The binder covers a mostly helical surface of a DUF3572 domain-containing protein from Pacificimonas, where nonpolar side chains lie alongside charged ones. It is an antibody Fv, with its heavy and light chains each numbered sequentially. Nothing here is measured in a lab: all structures and outcomes are computed.

Target: MLQSGSQDAQIVALRALTYILTEEKRAARFLSLTGYGVDDLRQAADSPQVQQAVFAFLAGYEPDLLGCAEELDMTPEELAAYAQPDRAEI

Starting design: VH: EVQLVESGAEVKKPGASVKVSCKASGYNFLFNAIHWVRQAPGQRLEWMGWILPIIGLTKYSQKFQDRVTITRDTSASTAYMELSSLRSEDTAIYYCARMVSRKSSESPYLSVYVLDYWGQGTLVTVSS VL: QSALTQPASVSGSPGQSITISCTGTSSLMSNRRWLSWFQQHPGKAPKLMLYDASKRPSGVSSRFSGSKSGNTASLTISGLQAEDEADYYCSSSGLFVGVVFGGGTKLTVL

Computed backbone of the complex, before any changes:
């Protein structure tokens, strides 16, 4: 079930961020690739920018996408769809 | 070395609140959730909730969600559990425990989350 | 009548092997939830003995082994020693669903 609603995406992004941040090597790679510092995440974890960074991070490395999907009880396809948000505003 | 050091024993009256601290050292506090688990005398272990320190995200047991608040101070590497509206049945030892991620043996993509280090426990006694 | 069922007590003599069972629902024993075993001596915090049903953390004796089949997990202690006398708890955990503990099993070494 693919969903592009902002409330659903915020919930999924926060849970995916939790998955990323609860394993030290995964967390370090996320911070390195995104350029966020710890203070940036503490202040802005629910921001649209971090939300997109989370989905891009998962889409960019299949083992993390698959692991996150399993942890969130989603298919990898459902989770990957969040990296391609609705393009109505383009 | 990993250590979790909890605050000292408390004696409280019914209706009061208690706040137990758990100071962590020897690991990266930000990326390892802290769980709170209590044990009444002669009873089983009972999970209360957890916090992920880096972003302050909490998850509470449905039993306690109306009375428990879990917080942290990242600069002090310390987690807190506050239980309000205390009753005599809240008399228990309150433990904090570190959650660590390990690799699953059944799936290369799954994490296994375990409580590998525990604080020494804080006795909270609720009596008139 | 906990969601994870353990025998209330088990006993054995020094040198024997004993097994403690932990039975749950299919959801509690699913592949997305992780089964652990804890040892607790009187007045002490629980100590992790096994995780992922059968893996030993560093510093835990190879006398402790575990398995899971269907909805039942087992902790086996071989070469039973007096210091093994303690309470033993299984748990089922998941990142977003929290932790469920079994009712505990008192092991007596006779």

At the start, heavy CDR-H2 lies against target L14, T18, L21 and T22, while CDR-H3 reaches E23, P63 and E70. The light chain meets R15, T18 and the stretch from E71 to D73. Each design is compared with the current lead, initially this starting design.

## Design 1: heavy 54

Evaluate heavy I to F at position 54: better binder, worse binder, or equivalent?

Prediction: Worse binder. The ring keeps isoleucine's contacts with target L21 and V38 and adds L41. However, heavy L30 loses V38, heavy I55 loses L21 and light L95 loses E71, suggesting that the extra bulk displaces other side chains. The edit is dropped.

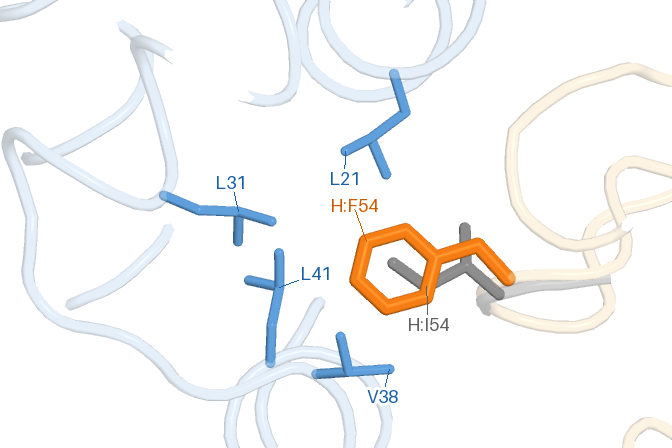
Heavy I to F at position 54 near target L21, V38 and L41, with the old side chain gray, the new one orange and target residues blue. Only one of the repeated predictions is pictured each time, with dashes for its possible hydrogen bonds; some don't hold up in repeat predictions, and the text doesn't count them.

## Design 2: light 32 and 96

Would light R to D at position 32, with light F to I at position 96, hurt the binder's grip?

Prediction: Yes, it would weaken binding greatly, and no reliable pose emerges. In the lead, R32 pairs with target D73, and F96 nestles among R15, T18, E71 and L72. Aspartate may repel D73 and isoleucine may underfill that site, but the effects cannot be separated. Both edits are dropped.

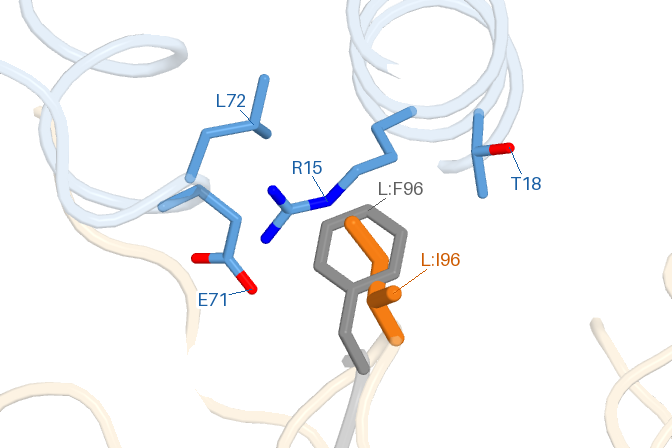
Light F to I at position 96, with target R15, T18, E71 and L72.

## Design 3: heavy 52 and 111

How is binding affected by heavy L to F at position 52 and heavy S to D at position 111?

Prediction: Positively. F52 keeps leucine's contacts with target T18 and T22 and extends to L21. Where serine only grazes the target, D111 forms a salt bridge with R26. Fuller packing, charge pairing or both could explain the gain, despite some lost contacts nearby. This design becomes the current lead.

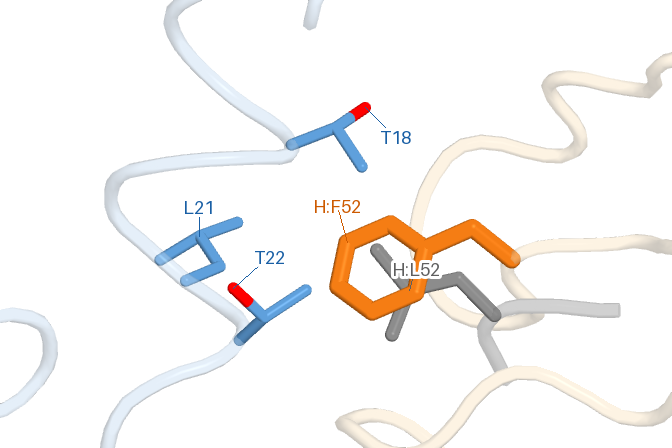
Heavy L to F at position 52, with target T18, L21 and T22.

## Design 4: heavy 52 and 101

Does the variant with heavy F to L at position 52 and heavy S to G at position 101 lose affinity?

Prediction: Yes, much affinity is lost. Leucine gives up target T18, and glycine loses serine's faint touch on T22 and E23. Heavy F31 also shifts from L21 and V38 toward E24 and L31. Thinner packing or a more flexible CDR-H3 may be responsible. Neither edit is kept.

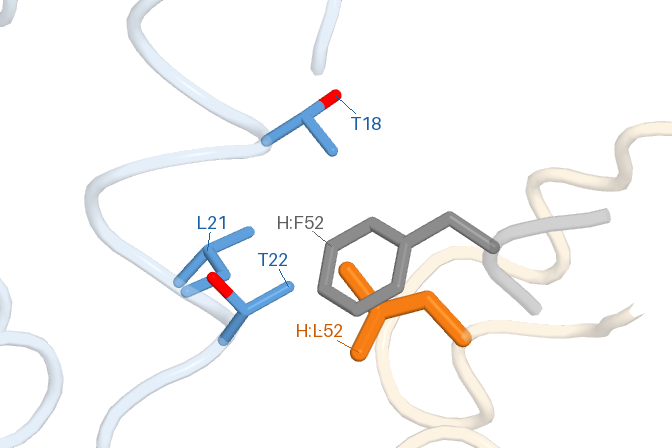
Heavy F to L at position 52, with target T18, L21 and T22.

## Design 5: heavy 106 and 109

Evaluate heavy E to R at position 106 with heavy Y to G at position 109: better, worse, or equivalent?

Prediction: Better binder. Position 106 makes no stable target contact either way. Position 109 trades tyrosine's packing on target P63 and L66 for a backbone hydrogen bond to Y19, and heavy D111 gains E23. Glycine may let the loop settle closer, though the charge reversal could also contribute. Both edits enter the current lead.

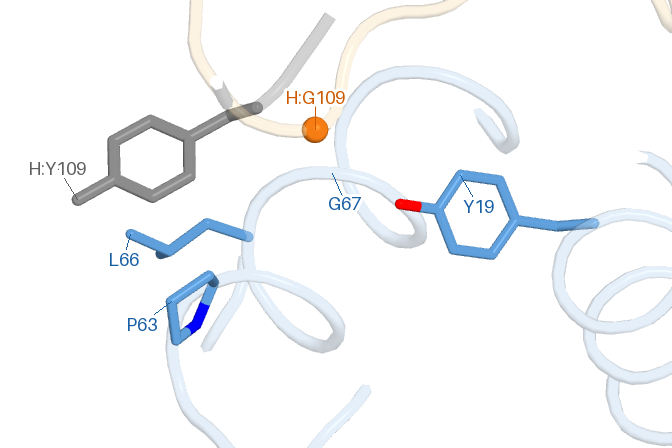
Heavy Y to G at position 109, with target Y19, P63, L66 and G67.

## Design 6: heavy 31 and light 96

Would heavy F to Y at position 31, with light F to W at position 96, hurt the binder's grip?

Prediction: Yes, it would weaken binding sharply. F31 rests on target L21 and V38, which tyrosine only brushes. W96 retains R15 and T18 but loses E71 and L72. A hydroxyl may suit the nonpolar patch poorly, and tryptophan may be the wrong shape for its site. Both are dropped.

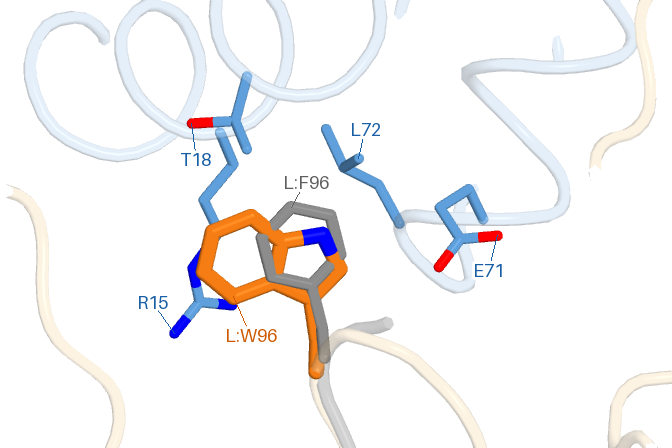
Light F to W at position 96, with target R15, T18, E71 and L72.

## Design 7: heavy 33

How is binding affected by heavy A to L at position 33?

Prediction: Positively. Alanine makes no lasting target contact, whereas leucine just reaches T18 and T22. Light L95 also gains packing against T18 and Y19. Since its own contact is faint, L33 may help by filling space and supporting nearby side chains. This becomes the current lead.

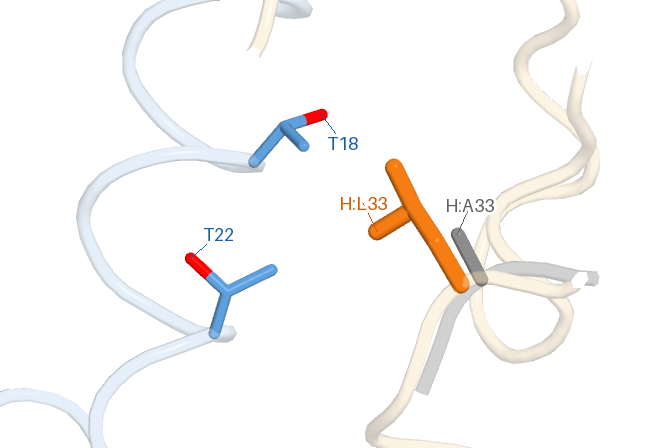
Heavy A to L at position 33, with target T18 and T22.

## Design 8: heavy 52 and 103

Does the variant with heavy F to L at position 52 and heavy K to P at position 103 lose affinity?

Prediction: Yes, the loss is large. Leucine holds target T18 and L21 but not T22, and proline loses lysine's marginal contact with E23. Farther away, heavy Y113 leaves E71 and light R32 loses its salt bridge to E70. Proline may distort CDR-H3 while leucine underfills its site. Neither is kept.

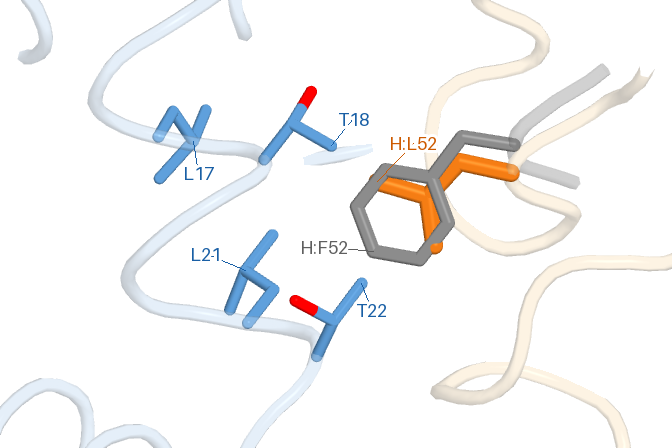
Heavy F to L at position 52, with target L17, T18, L21 and T22.

## Design 9: heavy 32 and 102

Evaluate heavy N to H at position 32 with heavy R to L at position 102: better, worse, or equivalent?

Prediction: Equivalent. Neither position engages the target consistently before or after, which probably explains the tolerance. The current lead stands.

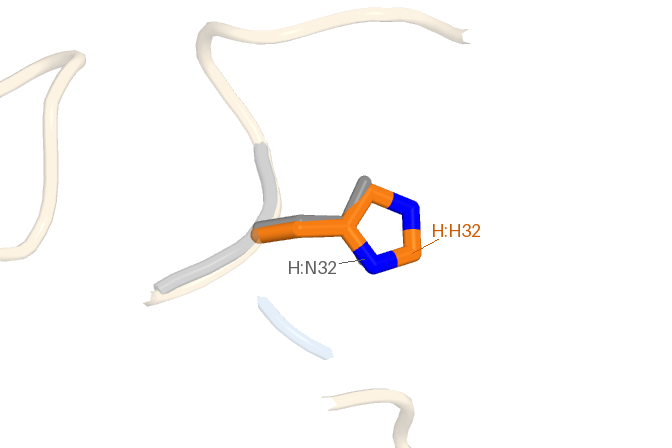
Heavy N to H at position 32, with no target residue close enough to draw.

## Design 10: light 35

Would light L to I at position 35 hurt the binder's grip?

Prediction: No, binding should hold steady. These similarly sized nonpolar residues both lack a persistent target contact, so little changes at the interface. The lead keeps leucine.

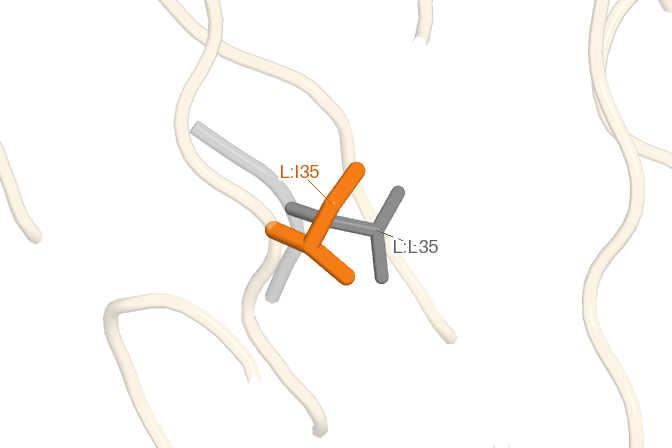
Light L to I at position 35, with no target residue close enough to draw.

## Design 11: heavy 111

How is binding affected by heavy D to I at position 111?

Prediction: It isn't, really. Isoleucine still lies against target E23 but cannot form the salt bridge to R26. Heavy Y113 also loses E71, and light L95 loses T18. The charge pair therefore looks dispensable here, perhaps because it barely repays the cost of shedding water. D111 stays in the lead.

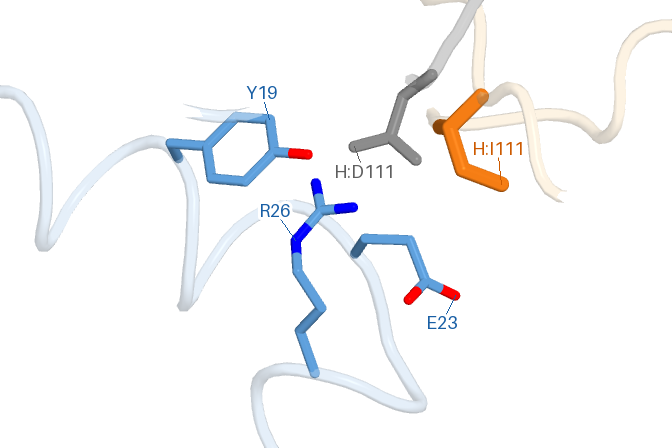
Heavy D to I at position 111, with target Y19, E23 and R26.

## Design 12: heavy 31 and light 95

Does the variant with heavy F to W at position 31 and light L to D at position 95 lose affinity?

Prediction: Yes, severely, and the model cannot place the binder reliably. In the lead, F31 covers target L21 and V38, and L95 covers T18 and Y19. Tryptophan may fit poorly, while aspartate would bring a charge into a packed site near target E71. Either could be the cause, and both are dropped.

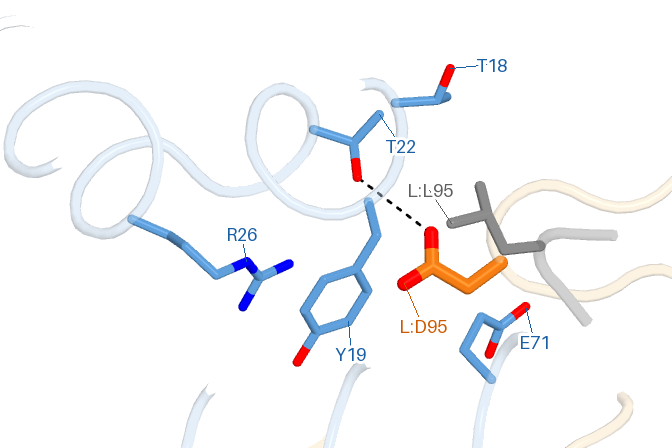
Light L to D at position 95, with target T18, Y19, T22, R26 and E71.

## Design 13: heavy 52 and 55

Evaluate heavy F to W at position 52 with heavy I to F at position 55: better, worse, or equivalent?

Prediction: Much worse binder, with no dependable bound structure. The lead has F52 against target T18, L21 and T22, and I55 against A45. Enlarging both plausibly overcrowds CDR-H2, although neither edit is tested alone. The current lead stands.

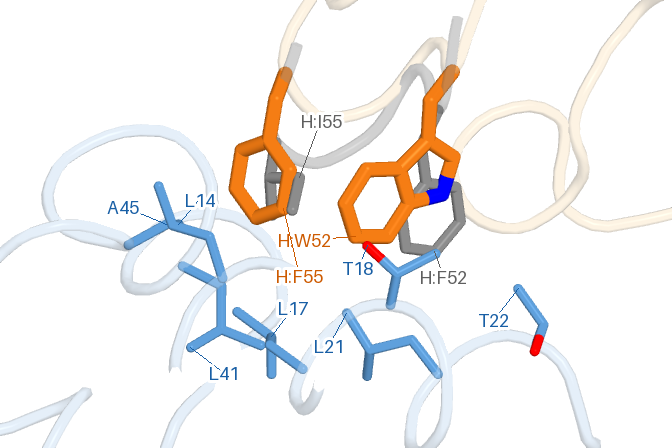
Heavy F to W at position 52 and I to F at position 55, with target T18, L21, T22 and A45.

## Design 14: heavy 52 and 109

Would heavy F to L at position 52, with heavy G to Y at position 109, hurt the binder's grip?

Prediction: Yes, it would weaken binding. Leucine loses target T22, while tyrosine regains P63 and L66 but gives up the backbone hydrogen bond to Y19. Returning to these starting residues supports the value of F52, G109 or both. The lead keeps them.

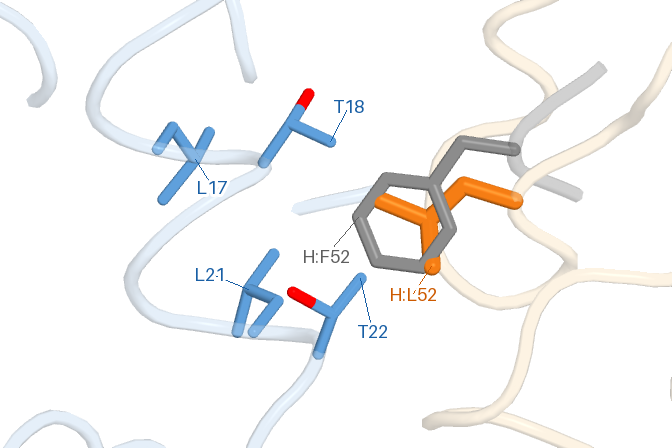
Heavy F to L at position 52, with target L17, T18, L21 and T22.

## Design 15: heavy 110 and light 32

How is binding affected by heavy L to M at position 110 and light R to K at position 32?

Prediction: Hardly at all. Methionine lies against target E70 as leucine does. Lysine loses arginine's salt bridge to E70 but keeps that packing and the bridge to D73. Preserving nonpolar bulk and positive charge seems sufficient. The current lead is unchanged.

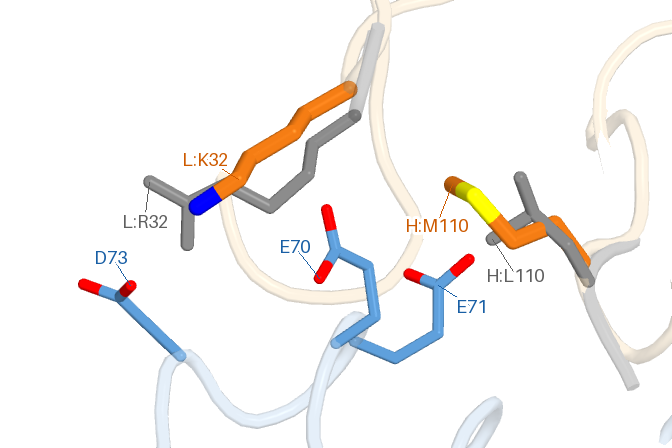
Light R to K at position 32 and heavy L to M at position 110, with target E70, E71 and D73.

## Design 16: light 95

Does the variant with light L to Y at position 95 lose affinity?

Prediction: Yes, a great deal. Tyrosine keeps target T18 and adds packing and a hydrogen bond to T22, but abandons Y19. The new bond evidently fails to compensate, suggesting that this site suits a compact nonpolar side chain. The edit is dropped.

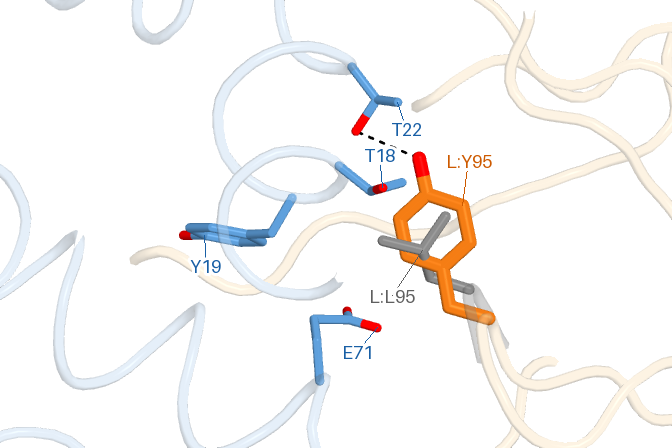
Light L to Y at position 95, with target T18, Y19, T22 and E71.

## What this target wants

The best overall is design 7, predicted to bind far better than the start, with a confidently modelled interface. Its edits are all heavy: A to L at position 33, L to F at position 52, E to R at position 106, Y to G at position 109 and S to D at position 111.

Final design: VH: EVQLVESGAEVKKPGASVKVSCKASGYNFLFNLIHWVRQAPGQRLEWMGWIFPIIGLTKYSQKFQDRVTITRDTSASTAYMELSSLRSEDTAIYYCARMVSRKSSRSPGLDVYVLDYWGQGTLVTVSS VL: QSALTQPASVSGSPGQSITISCTGTSSLMSNRRWLSWFQQHPGKAPKLMLYDASKRPSGVSSRFSGSKSGNTASLTISGLQAEDEADYYCSSSGLFVGVVFGGGTKLTVL

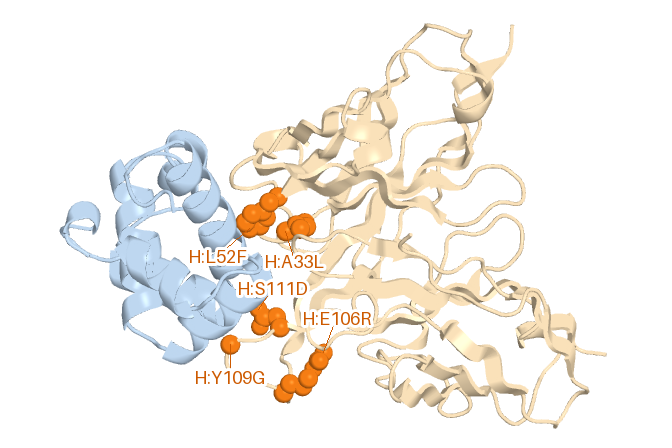
The final complex, with the target pale blue, the binder pale orange and side chains that differ from the start as orange spheres.

The predictions favor closely fitted nonpolar side chains around target T18, Y19, L21, T22 and V38: heavy L33 and I54 and light L95, each supported by a single edit. Paired edits also point to phenylalanine at heavy 31, heavy 52 and light 96, the last reaching target E71 and L72.

They also favor a positive charge at light 32 facing target D73, and glycine at heavy 109, whose backbone bonds to Y19, though both inferences rest on paired edits. Heavy 110 accepts leucine or methionine, and heavy 111 needs no salt bridge.

The predictions argue against further enlarging heavy 52, 54 and 55, shrinking F52, placing aspartate at light 32 or 95, and putting tyrosine at light 95. A new contact can cost more than it adds when it displaces existing packing.